Scientist: The target is a YozE SAM-like domain-containing protein from Vagococcus.

Target sequence: MRSFYDYILSQRQARIDTARSRLCEAIAQDSQFPKHDSSYHRISSYLEDYGDYVETMDVFDLLWEDYLIATKQTDSKY

Starting nanobody, numbered sequentially along the chain: DVQLQESGGGLVQAGGSLRLSCAASGSISSFHFMGWWRQAPGKEREFVARIYSSGSTSLADSVKGRFTISIDSAENTLALQMNRLKPEDTAVYYCFAVDERLYWGQGTQVTVSS

Predicted structure:
Amino acid sequence: MRSFYDYILSQRQARIDTARSRLCEAIAQDSQFPKHDSSYHRISSYLEDYGDYVETMDVFDLLWEDYLIATKQTDSKY
Amino acid sequence: DVQLQESGGGLVQAGGSLRLSCAASGSISSFHFMGWWRQAPGKEREFVARIYSSGSTSLADSVKGRFTISIDSAENTLALQMNRLKPEDTAVYYCFAVDERLYWGQGTQVTVSS
Repeated sequence: MRSFYDYILSQRQARIDTARSRLCEAIAQDSQFPKHDSSYHRISSYLEDYGDYVETMDVFDLLWEDYLIATKQTDSKY
Repeated sequence: DVQLQESGGGLVQAGGSLRLSCAASGSISSFHFMGWWRQAPGKEREFVARIYSSGSTSLADSVKGRFTISIDSAENTLALQMNRLKPEDTAVYYCFAVDERLYWGQGTQVTVSS
């Protein structure tokens, strides 16, 4: 399963200046980010405690929703 | 296994109101957050509104002041009150919920005629 960090690396857009691209770049540059974790609770807690670069958690939550869709961590009903 | 079922969609004239409901099979207090997306034909899905377990809410700029998101704990439902509807609000609206996984329903069609 692709980790959230690996997903973020694939979503970097260095030439685009949006809240989304800024968060992707900041996470990619964070050497202490829990790169192998896929738990929403642990990653969101990390960002709340150590993510000085996070403008709003709304942007993280939107990225997380995109990650779950892209990695098919959804409850598909058939 | 969590199941989400939307209701309340339909046809309404511009300026009108609709209230969407989303029934959940599990306790909604167990989610990190819930919300609504919408998707118009030929477009990517668009965030509409989110509510956290804390009660805090977030709404897309395009709907602020017109839409309200709420939880009815007694009915175990999520609601979206949509006022002053515009043709641009025409879309299929999906309820979603997130714990360690993302859950969503089948969607309910909202059509706003001019």

All structures and outcomes here are computed rather than measured.

The first substitution is R101L, in CDR3 of a binder that has no reliable pose to read contacts from. In the model, does it tighten or loosen the complex?

Colleague: It tightens the modelled complex and becomes the running best. The binder now has a defined pose, with L101 against target Q73. Leucine probably suits the nonpolar stem of that glutamine better than a flexible, charged arginine does.

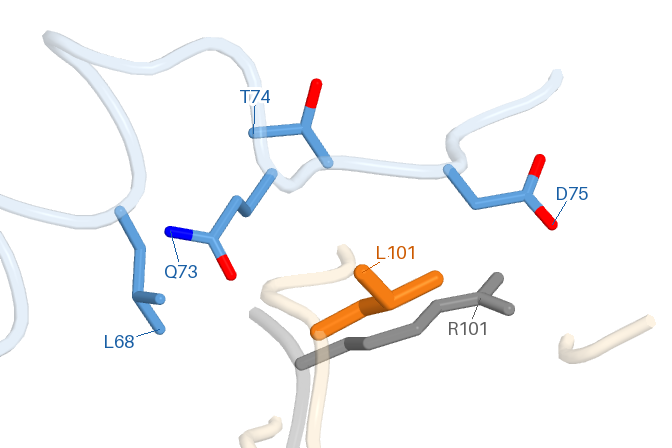
R101L near target L68, Q73, T74 and D75, with the old side chain gray, the new one orange and target residues blue. The close-ups each come from a single predicted structure, whose polar contacts are dashed; a bond that most other predictions lack is treated as absent in the text.

Scientist: L101N replaces that leucine resting on target Q73. How does predicted binding shift, if at all?

Colleague: It shifts sharply downward, so leucine stays. No reliable pose remains. Asparagine is similar in size but polar, which suggests that hydrophobic character matters here.

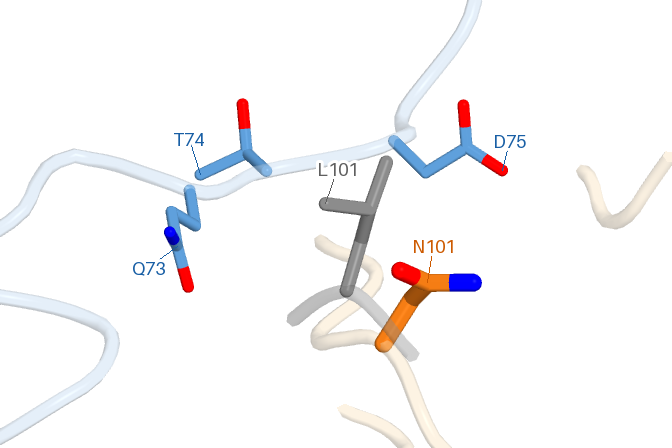
L101N beside target Q73, T74 and D75.

Scientist: Y103, also in CDR3, lies against target D75. Does Y103M improve predicted affinity?

Colleague: No, it is about steady, and the running best keeps tyrosine. Methionine only grazes target D75 and S76. Binder L101 gains contact with target T74 and D75, while binder W37 loses target I69 and binder L102 loses target T74. These changes may roughly cancel.

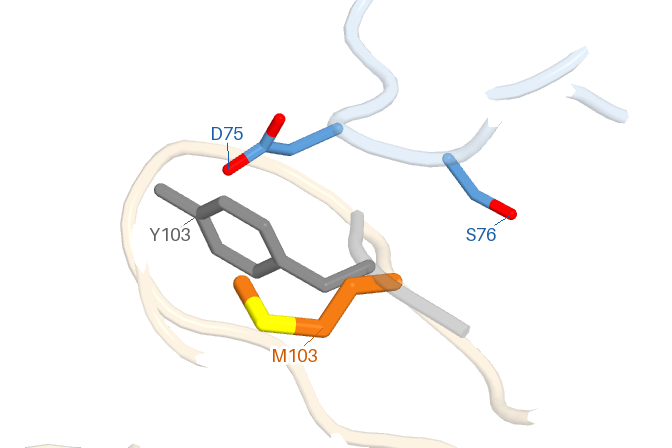
Y103M beside target D75 and S76.

Scientist: F33, in CDR1, touches target Y40 and E65. Does F33Y tighten or loosen the modelled complex?

Colleague: It tightens it and is carried forward. The ring keeps both neighbours and also reaches target D61, and a hydrogen bond forms to target E65, although binder V98 loses contact with target L68. The added hydroxyl likely gives the carboxylate a partner while preserving the aromatic packing.

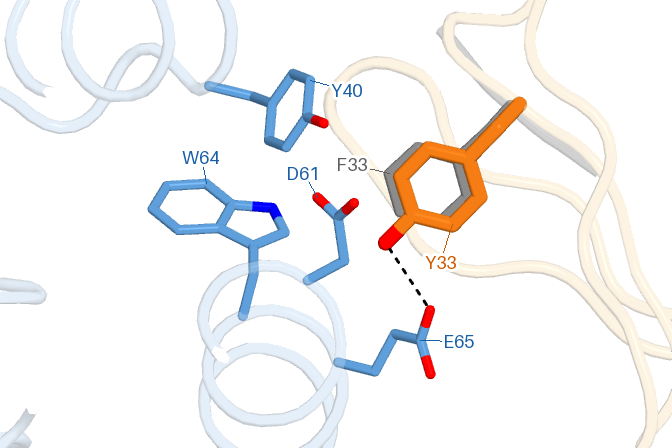
F33Y among target Y40, D61, W64 and E65.

Scientist: F96, in CDR3, also leans on target E65. How does computed binding shift with F96L?

Colleague: It shifts far downward, so phenylalanine stays. The variant has no dependable pose. The broad, flat ring may cover the glutamate's stem or support CDR3 in a way leucine cannot.

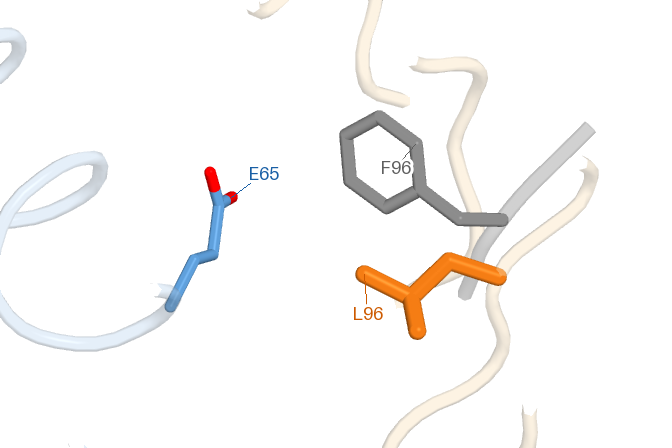
F96L beside target E65.

Scientist: Binder S58, in CDR2, hydrogen-bonds to target D58. Could you tell me whether S58P improves predicted affinity?

Colleague: No, predicted affinity drops, and serine remains. Proline touches target D58 without the hydrogen bond, while the binder's framework residue W104 gains one to target S76. Proline has no donor and restricts the backbone, and either could outweigh that gain.

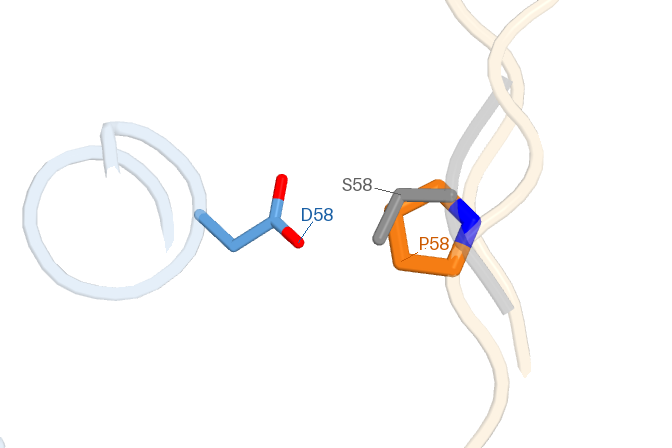
S58P beside target D58.

Scientist: Y52, in CDR2, both rests against target D61 and hydrogen-bonds to it. In the model, does Y52Q tighten or loosen the complex?

Colleague: It loosens the modelled complex and is set aside. Glutamine keeps the hydrogen bond but loses the packing. Bonds also appear from binder Y33 to the backbone of target D61 and from binder W104 to target S76, so the ring seems to supply something that extra hydrogen bonds don't replace.

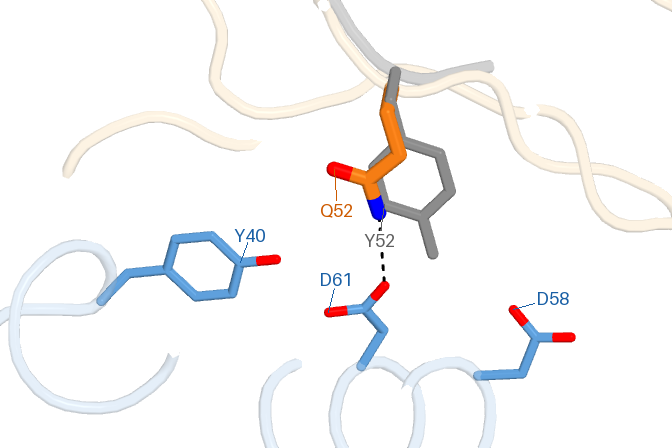
Y52Q near target Y40, D58 and D61.

Scientist: Binder Y33 contacts target Y40, D61 and E65, with a hydrogen bond to E65. Which way, if any, does predicted binding move with Y33R?

Colleague: Steeply downward, so tyrosine stays. The binder can no longer be placed reliably. A positive charge looks attractive beside acidic residues, but this site apparently depends on the shape of an aromatic ring.

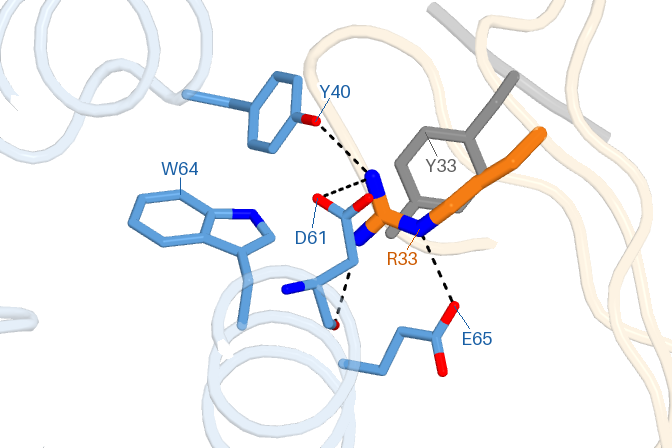
Y33R among target Y40, D61, W64 and E65.

Scientist: L102, in CDR3, nestles against target L68, I69 and T74, and its backbone hydrogen-bonds with that of target Q73 and D75. Does L102N improve computed affinity?

Colleague: No, it drops greatly, and leucine is retained. There is no settled pose. Burying a polar amide against the hydrophobic L68 and I69 of the target helix is probably costly, and may disturb the backbone pairing too.

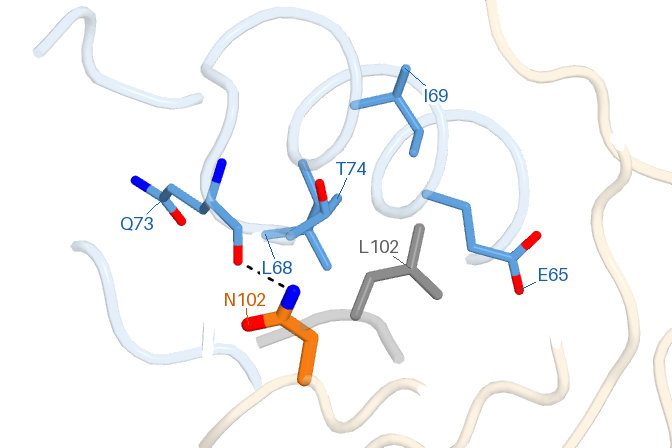
L102N near target L68, I69, Q73 and T74.

Scientist: S58R replaces the binder serine that hydrogen-bonds to target D58. Is the modelled complex tighter or looser?

Colleague: Looser, so the running best stands. Arginine does lie against target D58 and form a salt bridge, so the contacts alone don't explain the loss. Since proline also does worse, a small hydrogen-bond donor may fit best.

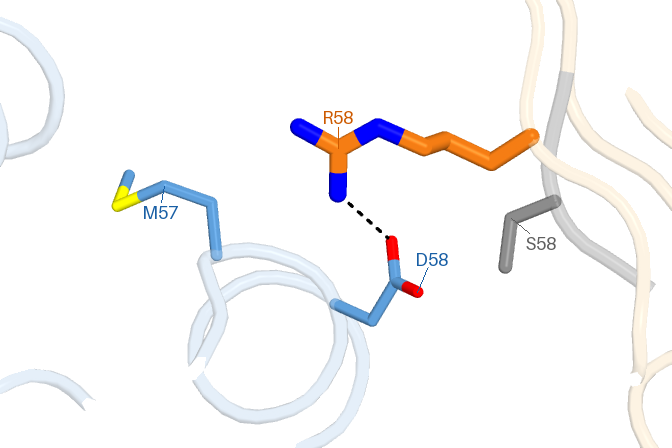
S58R beside target M57 and D58.

Scientist: L101R restores the binder's original arginine where leucine touches target Q73. How does predicted binding shift?

Colleague: It shifts downward, and leucine stays. Arginine keeps the Q73 contact and hydrogen-bonds to the backbone of target T74, but that apparently doesn't repay the loss of a hydrophobic side chain. This design has a defined pose and differs from the start only by F33Y, which suggests that the tyrosine helps anchor it.

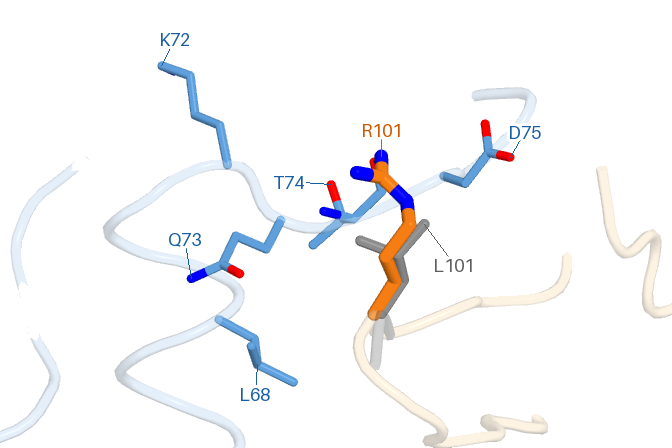
L101R near target K72, Q73, T74 and D75.

Scientist: Binder Y103 still lies against target D75. Does Y103T improve predicted affinity?

Colleague: Yes, it improves, giving a new running best. Threonine only brushes target D75, while binder L101 gains contact with it. Methionine makes similar changes without benefit, so these don't explain the difference. Perhaps the beta-branched threonine favors an extended backbone alongside the target loop.

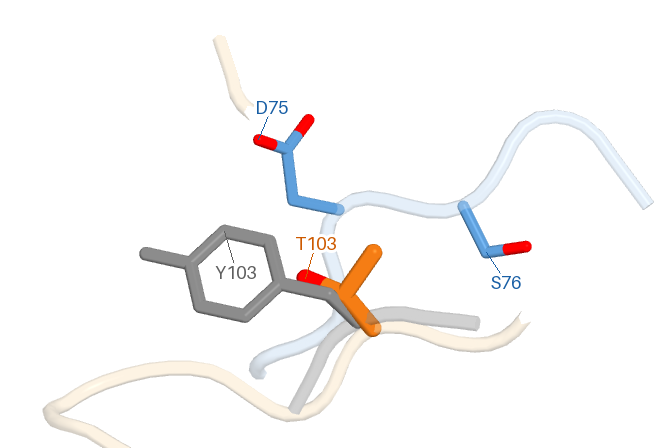
Y103T beside target D75 and S76.

Scientist: R50, in CDR2, forms salt bridges with target D58 and E65 and touches target D61. Does R50K tighten or loosen the computed complex?

Colleague: It tightens it and joins the running best. Lysine bridges to target D58 and D61, giving up E65, and binder F47 loses contact with target L62. Its compact charged tip may fit between the aspartates better than arginine's broad one.

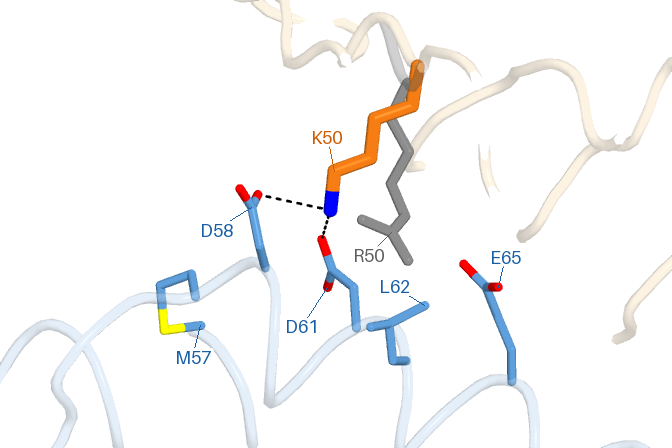
R50K near target D58, D61, L62 and E65.

Scientist: Binder L102 sits against target L68 and I69, its backbone paired with target Q73 and D75. What happens to predicted binding with L102T?

Colleague: It falls a long way, so leucine stays. The pose becomes uncertain. Threonine, like asparagine, is more polar than leucine, and it is shorter too, so it probably covers this hydrophobic patch poorly.

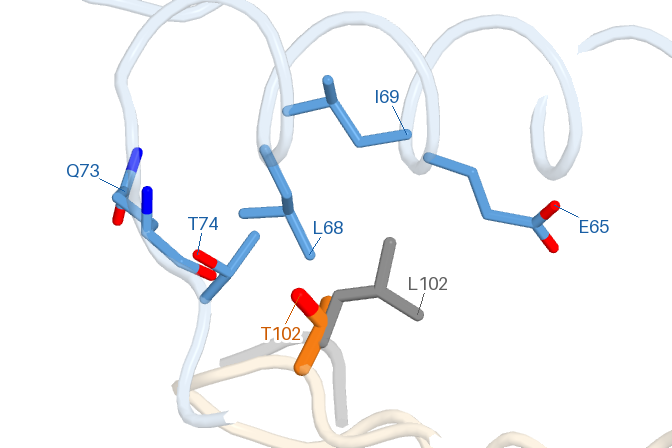
L102T laid onto the earlier design's pose, near target L68, I69, Q73 and T74.

Scientist: D99, in CDR3, has no persistent contact with the target. Does D99L improve expected affinity?

Colleague: Yes, it improves, and the substitution is kept. Leucine makes no lasting contact either, but binder L101 now touches target T74, and binder W104 touches target Y78. The effect seems indirect: CDR3 may settle differently, or removing a negative charge may ease repulsion from this acidic surface.

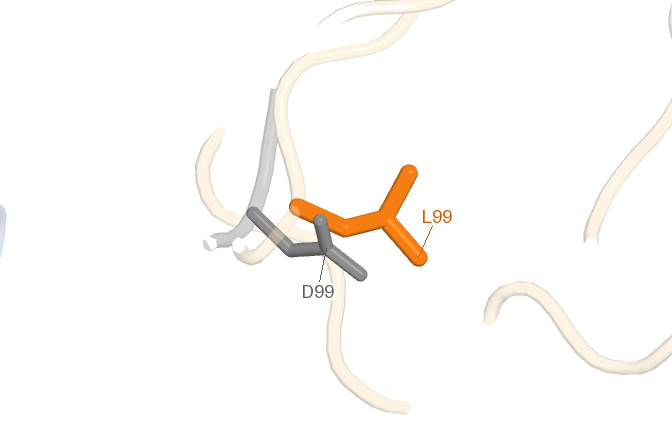
D99L, with no target residue close enough to be drawn.

Scientist: Y52N replaces the binder tyrosine that lies against target D61 and hydrogen-bonds to it. Does the modelled complex tighten or loosen?

Colleague: It loosens, and tyrosine remains. Asparagine has no stable target contact, although binder F47 and F96 regain contact with target L62 and E65, respectively. It is probably too short to reach D61 and, like glutamine, lacks the ring's packing surface.

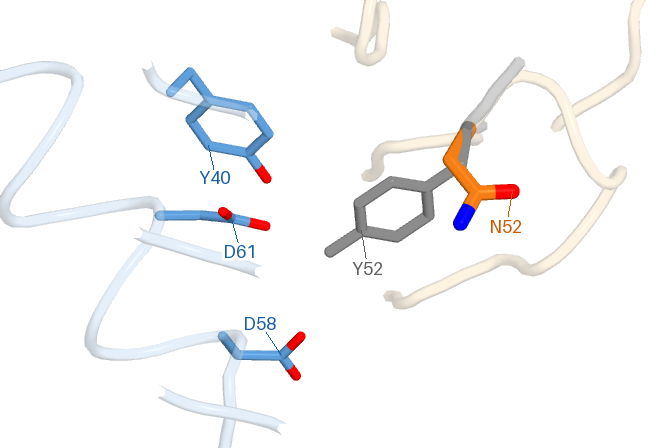
Y52N near target Y40, D58 and D61.

Scientist: Binder Y33 touches target Y40, D61 and E65, hydrogen-bonding to E65 and the backbone of D61. How does predicted binding shift with Y33N?

Colleague: It shifts sharply downward, leaving the running best unchanged. No trustworthy pose emerges. Asparagine and arginine can both donate hydrogen bonds, yet both lose the pose that phenylalanine supports. The ring therefore seems fundamental, and the hydroxyl a bonus.

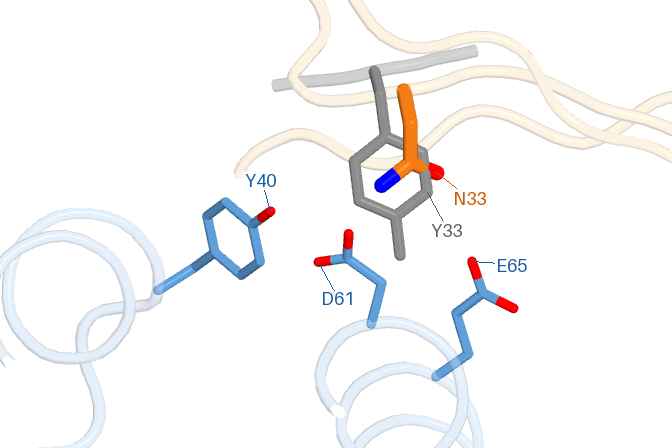
Y33N among target Y40, D61 and E65.

Scientist: Which design is best overall?

Colleague: The one carrying F33Y/R50K/D99L/L101 from R101L/Y103T, which is predicted to bind far better than the start and has a confidently modelled interface.

Its sequence: DVQLQESGGGLVQAGGSLRLSCAASGSISSFHYMGWWRQAPGKEREFVAKIYSSGSTSLADSVKGRFTISIDSAENTLALQMNRLKPEDTAVYYCFAVLELLTWGQGTQVTVSS

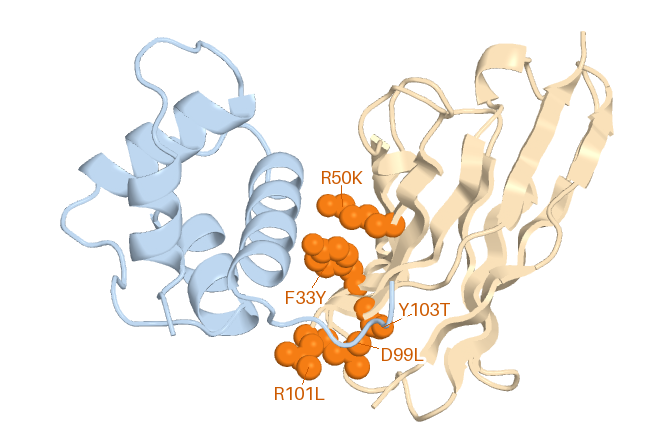
The whole final complex, with the target pale blue, the binder pale orange and side chains that differ from the start as orange spheres.

Scientist: What does this target want from a binder?

Colleague: Against the acidic helical face formed by target D58, D61 and E65, the predictions favor tyrosines at binder positions 33 and 52 for combined packing and hydrogen bonding, lysine at 50 for salt bridges, and a small donor, serine, at 58. The framework contributes too, with W37 hydrogen-bonded to target E65 and R45 paired with target D66.

In CDR3, they favor leucine at 102 against target L68 and I69, leucine at 101 along the target loop from Q73 to D75, and threonine at 103, which in the final design hydrogen-bonds to the backbone of target D75. Binder W104 extends the interface to target S76 and Y78. Phenylalanine is preferred to leucine at binder position 96, and leucine to aspartate at 99, though neither makes a steady contact in the final complex.

The predictions argue against removing the binder's rings at 33, 52 or 96, putting polar side chains at 101 or 102, or placing proline at 58. They also caution against adding arginine simply because the target is acidic: at 33, 58 and 101, a well-fitting neutral side chain does better.